Side-chain swaps in a minibinder against an ArnR1-like winged helix-turn-helix protein

The starting design was a 77-residue minibinder that laid two helices against a largely helical face of its target, an ArnR1-like winged helix-turn-helix domain-containing protein from Candidatus Methanomassiliicoccus intestinalis. Every structure and binding outcome here came from calculation rather than experiment.

Target sequence: MTETYFDRLVKDVLLVINNHPGCCSYTDLLDYAGSKNISEGGLGSVLSHLSLMEFVTVSEKTVYKITAKGTMHLRKCRALPDNQTKLDFLEGL

Starting design: PSPPTKELVEIARRFQDDIHKIIKIIIRLLRKGKDDPKSPDKKDKDAVDRIEKIVLAVLAILFFADDLLHQIDQQLQ

Structure prediction before any mutation:
């Protein structure tokens, strides 16, 4: 609920890469971005974010692979924090 | 849609493309700094971590700017 659209998209792209282990190319990601009506520049920002966080690596410049750090991030997001953790964040104290 | 509006959108897109190029260079430099084993200074690592957080925030802003321009461009079609 407090996630921005960019934050959600970063997670969704990381999921796409995770679900295509060893075979997620830049072209595949462009197709995904098109289906979400996201420009190539917008996708570039997402992929730069994932690279800077070290959630992905690029093999041969065209194939994206998730790292262990990326997998752990997805598990944190999917294993919903208990409602107490989300509530504490929303309360801002 | 007027021709001056389309010209402004194109100028903004070119500016954002240039910003993307600069950001890629900064990311490359940040990754080199992290991978250099001859830089053990905690002060330098803290500075790199702070710069990375700023770059992450800039990437989010750049995404929304790209998204806004994309929407404007679609409405001008």
């Amino acid at each position: 609920m407090t996630e921005t659209y960019f934050d959600r998209l970063v997670k969704d792209v990381l999921l796409v890469i995770n679900n295509h282990p060893g075979c997620c190319s830049y072209t595949d990601l462009l197709d995904y971005a098109g289906s979400k009506n996201i420009s190539e520049g917008g996708l570039g920002s997402v992929l730069s974010h994932l690279s800077l966080m070290e959630f992905v690596t690029v093999s041969e410049k065209t194939v994206y692979k998730i790292t262990a750090k990326g997998t752990m991030h997805l598990r944190k997001c999917r294993a919903l924090p208990d409602n107490q953790t989300k509530l504490d964040f929303l309360e801002g104290l | 849609p007027s021709p001056p509006t389309k010209e402004l959108v194109e100028i903004a897109r070119r500016f954002q493309d240039d910003i993307h190029k600069i950001i890629k260079i900064i990311i490359r430099l940040l990754r080199k700094g992290k991978d250099d084993p001859k830089s053990p200074d905690k002060k330098d690592k803290d500075a790199v971590d702070r710069i990375e957080k700023i770059v992450l925030a800039v990437l989010a802003i750049l995404f929304f700017a790209d998204d806004l321009l994309h929407q404007i461009d679609q409405q001008l079609q």

The binder's first helix placed His20 against target Gly41 and Ser45, Ile27 against target Ser48, and Lys34 in a salt bridge with target Glu54. On its second helix, Glu52, Val55, Leu56 and Leu59 together covered the target's Ser48, His49, Leu52 and Met53. Binder Ala60 touched target Phe6, and binder Phe63 sat among the target's Tyr5, Phe6, Leu9, Gly42 and Val46. Farther along, binder Asp66 met target Gly41, while binder His70 and Gln74 hydrogen-bonded to Asn37 in a target loop.

All swaps were in the binder, and each candidate was built from and compared with the working design, the best one up to that point.

The first candidate, Val55Leu with Leu59Gln, was predicted to bind far worse. Binder Val55 had rested on target Leu52, and binder Leu59 on target Ser48 and His49. The variant could not be placed reliably, so its contacts were unknown. Crowding at position 55 or a partly buried polar amide at 59 might have been responsible.

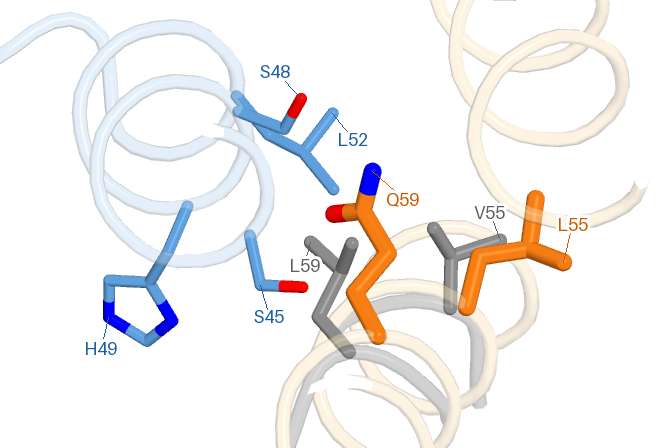
Val55Leu and Leu59Gln, overlaid on the earlier pose, with old side chains in gray, new ones in orange, and target Ser45, Ser48, His49 and Leu52 in blue. Here and below, any dashes link polar atoms that lie close in one sampled model; a bond that most other predictions lack is treated as absent in the text.

Glu52Gln, Leu59Phe, Phe64Leu and Gln74Leu together were strongly disfavored by the calculation. No dependable complex emerged. Leucine at binder position 74 could not reproduce glutamine's hydrogen bond to target Asn37, and a ring at 59 may have been too bulky beside target Ser48 and His49. Binder Glu52 had touched target Leu52, whereas binder Phe64 had made no lasting contact.

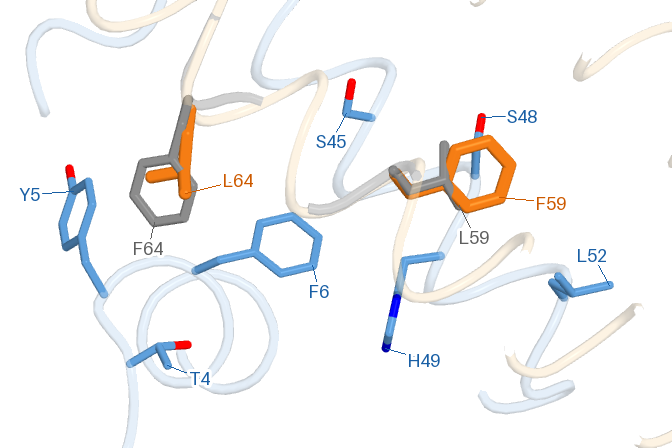
Leu59Phe and Phe64Leu, with target Tyr5, Phe6, Ser48, His49 and Leu52.

Leu59Ile alone was predicted to bind better and became the working design. Isoleucine kept leucine's contacts with target Ser48 and His49 and also reached target Ser45. Nearby, binder Phe63 gained packing and a backbone hydrogen bond with that same Ser45, and binder His20 met target Gly44. Isoleucine is as large and nonpolar as leucine but branches closer to the backbone, a shape that probably let the helices settle together more snugly.

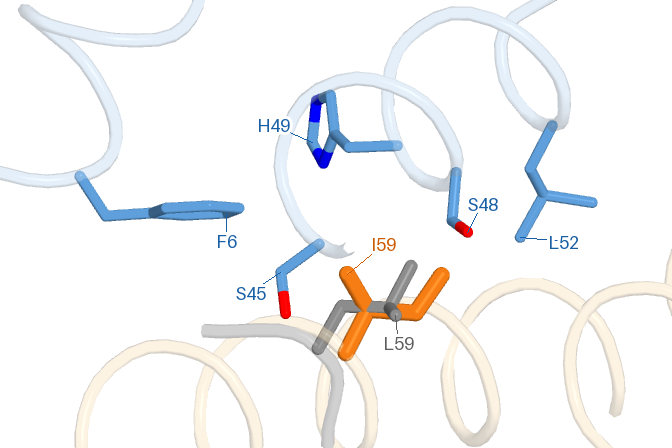
Leu59Ile beside target Ser45, Ser48, His49 and Leu52.

With Leu56Glu, predicted binding was essentially unchanged, and the swap was not adopted. On the binder's second helix, glutamate still lay against target His49 and Met53 but gave up target Leu52, while binder Asp66 gained a hydrogen bond to target Ser45. Glutamate's short hydrocarbon stretch could apparently do much of the leucine's job.

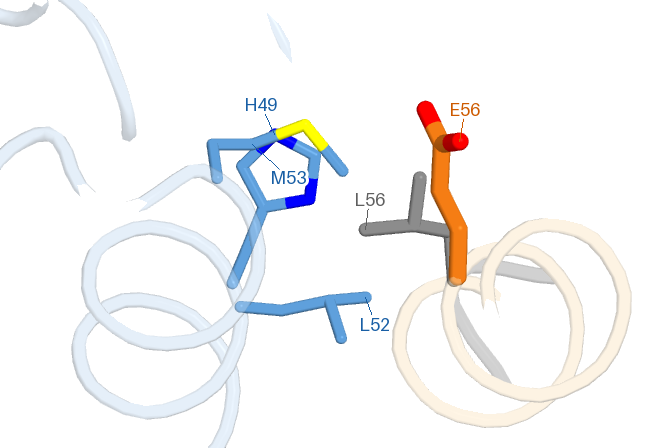
Leu56Glu beside target His49, Leu52 and Met53.

A candidate combining His20Asn, Ala60Phe, Leu62Tyr and His70Phe was computed to be highly unfavorable. Its placement was too uncertain to interpret. Binder His20 had hydrogen-bonded to the backbone of target Gly41, and binder His70 to target Asn37, a bond that phenylalanine's ring cannot make. The swaps also added bulk at binder position 60, beside target Phe6, and at 62, which had only grazed target Ser45. No single swap could be blamed.

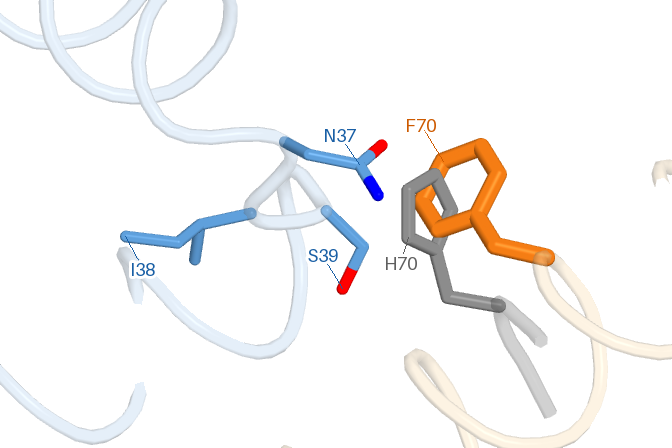
His70Phe, overlaid on the earlier pose, with target Asn37, Ile38 and Ser39.

The calculation strongly disfavored the set His20Thr, Ile59Ser, Phe63Asp and His70Asn. All four replaced interface side chains with smaller, polar ones, and no trustworthy pose resulted. Serine offered little of isoleucine's packing surface, and aspartate would have brought a charge to the nonpolar patch around target Tyr5, Phe6 and Leu9, plausibly a heavy cost.

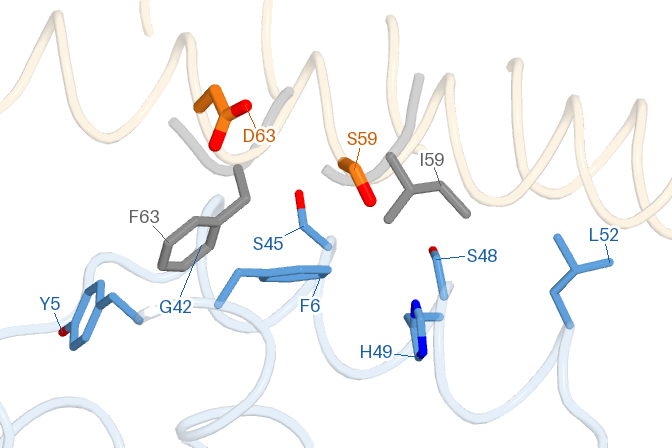
Phe63Asp and Ile59Ser, overlaid on the earlier pose, with target Tyr5, Phe6, Ser45, Ser48 and His49.

Leu56Glu paired with Ala60Arg was computed to be favorable, and both swaps entered the working design. Binder Glu56 again lay on target His49 and Met53. Arginine kept alanine's contact with target Phe6 and extended to a salt bridge with target Asp7. Binder Phe63 also regained contact with target Val46, and binder His70 bonded to the backbone of target Asn37, although binder Glu52 came near the like-charged target Glu54. Since Leu56Glu alone had been neutral, the gain probably came from the long, positive side chain at 60.

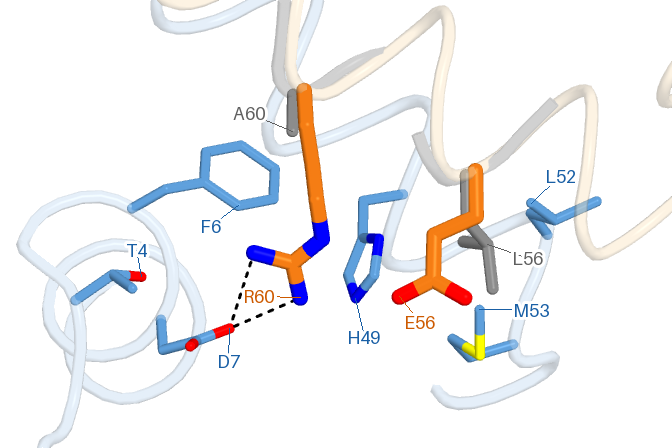
Leu56Glu and Ala60Arg, with target Phe6, Asp7, His49 and Met53.

On its own, His70Asn was predicted to bind worse. Near the end of the binder's second helix, histidine had lain against target Asn37 and Ser39 and bonded to both the side chain and backbone of that asparagine. Its replacement made only a hydrogen bond to target Ser39. Bonds from binder His20 to target Gly41 and from binder Gln74 to target Asn37 also disappeared. New bonds to target serines did not compensate, suggesting that the loop suited histidine's combination of a flat ring and polar nitrogens.

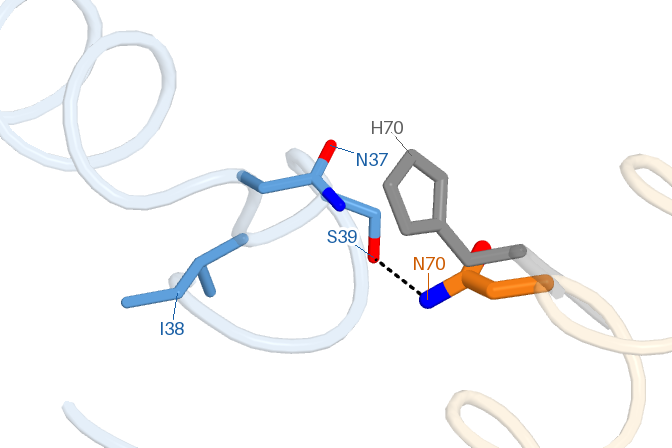
His70Asn beside target Asn37, Ile38 and Ser39.

Arg31His, Gly33Ala, Lys53Glu and Arg60Lys together were favored by the calculation, and all were carried forward. On the binder's first helix, His31 kept arginine's bond to the backbone of target Ser51 and its packing against target Glu54, but lost the salt bridge and a bond to the backbone of target Leu52. Binder Lys60 stayed on target Phe6 without bridging to target Asp7, so that bridge appeared dispensable. Binder Ile59 gained contact with target Leu52 as binder Glu52 lost it, and binder Asp66 reached target Gly42. Binder positions 33 and 53 had no consistent partner, though alanine may have steadied the helix relative to glycine. The contacts did not clearly explain the gain.

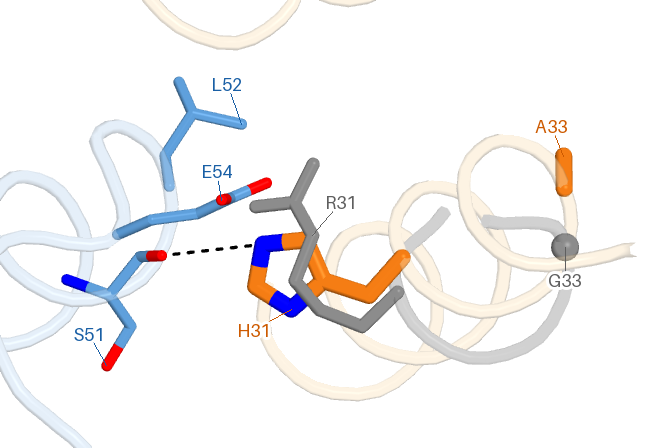
Arg31His and Gly33Ala, with target Ser51, Leu52 and Glu54.

His31Leu was computed to be about neutral, and the working design kept histidine. Leucine still leaned on target Glu54 but could not bond to the backbone of target Ser51, while binder Lys34 no longer sat close to the like-charged target Lys69. Either the hydrogen bond was worth little or the two effects offset each other.

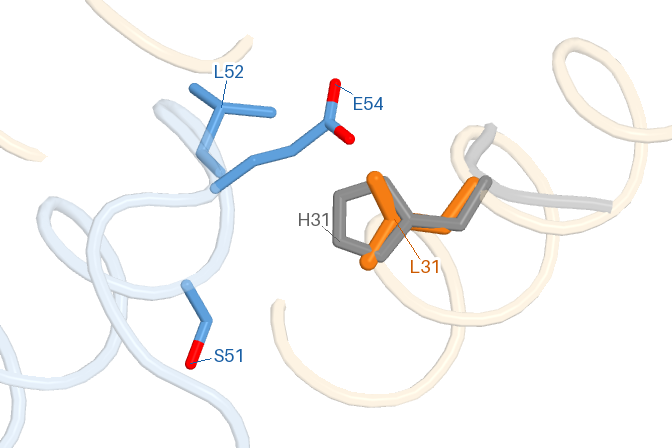
His31Leu beside target Ser51, Leu52 and Glu54.

The candidate carrying Phe63Gln and His70Val was predicted to bind far worse. It had no reliable position on the target. Glutamine lacked the aromatic surface that had met target Tyr5, Phe6, Leu9 and Val46, and valine's side chain could not hydrogen-bond to target Asn37, so both regions were probably weakened at once.

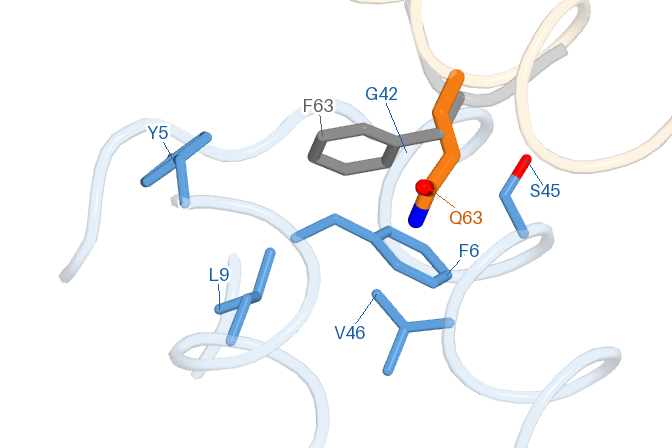
Phe63Gln, overlaid on the earlier pose, with target Tyr5, Phe6, Leu9 and Val46.

His70Asn with Gln75Ala was strongly disfavored by the calculation. As before, binder Asn70 traded the hold on target Asn37 for a bond to target Ser39. Binder His20 lost both its bond and its packing with target Gly41, although binder Asp66 gained bonds to target Ser39 and the backbone of target Gly42. Binder position 75 had no lasting contact in either form, and the working design had changed since His70Asn was tried alone, so the larger drop could not be assigned to alanine.

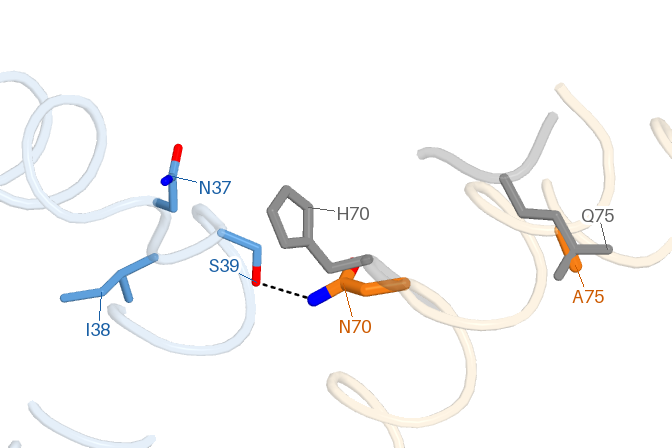
His70Asn and Gln75Ala, with target Asn37, Ile38 and Ser39.

Combining Arg28Glu, Asp66Asn, His70Asn and Ile72Leu was computed to be very unfavorable. Binder Asn66 bonded to target Ser39 and the backbone of target Gly42 instead of target Ser45, and binder Asn70 again let go of target Asn37. Backbone hydrogen bonds between binder His20 and target Gly41, and between binder Phe63 and target Ser45, were also lost. Binder positions 28 and 72 had no regular partner. Here too, bonds to target Ser39 seemed a poor substitute for the original network.

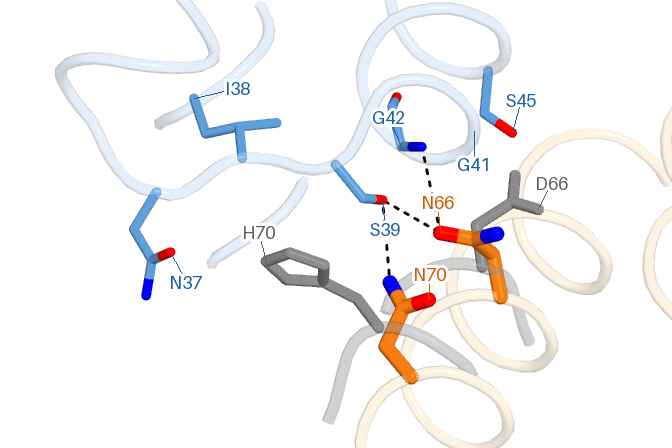
Asp66Asn and His70Asn, with target Asn37, Ser39, Gly41, Gly42 and Ser45.

A candidate with Glu56Asp, Lys60Pro, Leu62Val and Asp66Asn was predicted to bind much worse. No credible arrangement was found. Proline lacks a backbone amide hydrogen and may have distorted the binder's second helix where it passed target Phe6. Aspartate also shortened the side chain facing target His49 and Met53, and valine suits helices less well than leucine, leaving several possible causes.

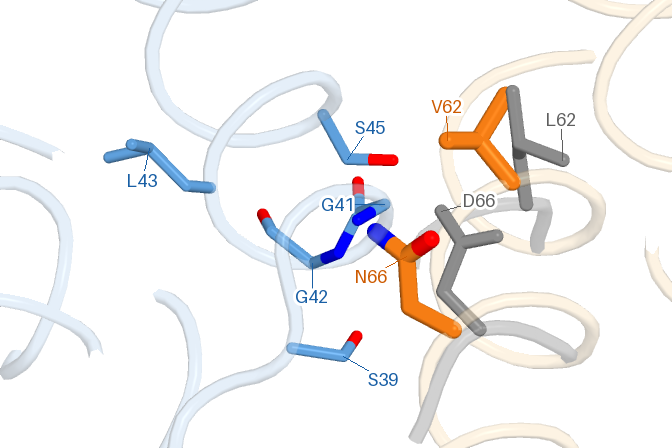
Asp66Asn and Leu62Val, overlaid on the earlier pose, with target Ser39, Gly41, Gly42 and Ser45.

The calculation heavily disfavored Phe63Glu with His70Ala. The pose was uncertain, but glutamate would have put a charge where phenylalanine had met the target's nonpolar patch, and alanine removed the ring that had engaged target Asn37 and Ser39.

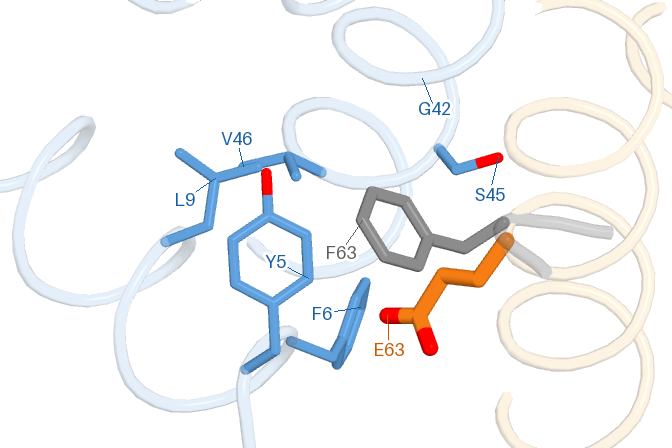
Phe63Glu, overlaid on the earlier pose, with target Tyr5, Phe6, Leu9 and Val46.

His20Gln, Ile27Trp, His31Lys and Gln74His together were predicted to bind far worse. The candidate could not be positioned with confidence. Binder Ile27 had fitted against target Ser48, Ser51 and Leu52, where tryptophan may have been too large. The other swaps each altered a hydrogen-bonding partner, for target Gly41, Ser51 and Asn37 respectively.

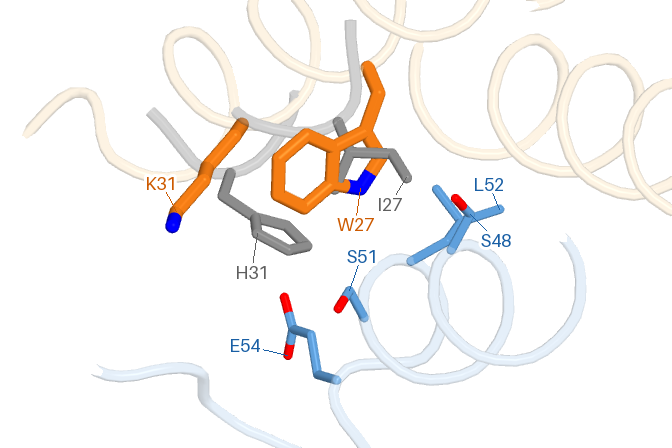
Ile27Trp and His31Lys, with target Ser48, Ser51, Leu52 and Glu54.

The best design overall carried Arg31His, Gly33Ala, Lys53Glu, Leu56Glu, Leu59Ile and Ala60Lys relative to the start. It was predicted to bind far better than the starting design, with a confidently modelled interface.

Final design: PSPPTKELVEIARRFQDDIHKIIKIIIRLLHKAKDDPKSPDKKDKDAVDRIEEIVEAVIKILFFADDLLHQIDQQLQ

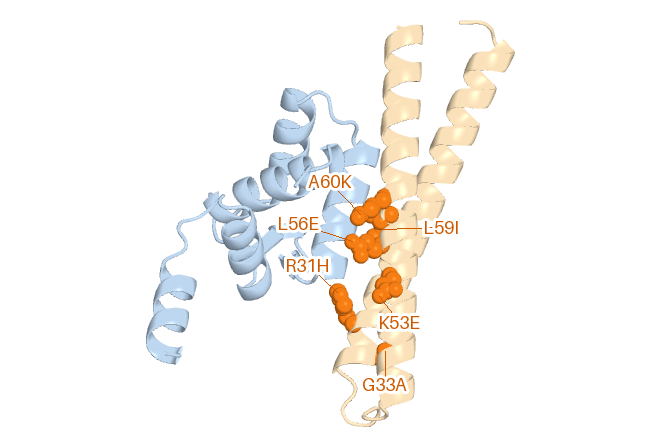
The whole final complex, with the target in pale blue, the binder in pale orange, and side chains that differ from the start as orange spheres.

Against this target, the predictions favored a compact nonpolar center flanked by hydrogen-bonding side chains. Isoleucine at binder position 59, lying along target Ser45, Ser48, His49 and Leu52, was the clearest single gain. Histidine at binder position 70 was preferred to asparagine at the target's Asn37 loop, and every candidate that replaced it was disfavored. Binder Phe63 covered the patch around target Tyr5 and Phe6, although it was only ever swapped together with binder His70, so its importance was inferred. A long, positive side chain at binder position 60 suited the surface by target Phe6, with or without a salt bridge.

The favored designs also kept binder His20 and Asp66 beside target Gly41, Ile27 and Val55 against target Leu52, and Gln74 at the target loop, though none of these was tested alone. Binder positions 31 and 56 accepted both polar and nonpolar side chains. The predictions argued against replacing binder His70 and, on the weaker evidence of combined swaps, against polar or charged residues at binder positions 59 and 63, large rings at 27 and 59, and proline within the second helix.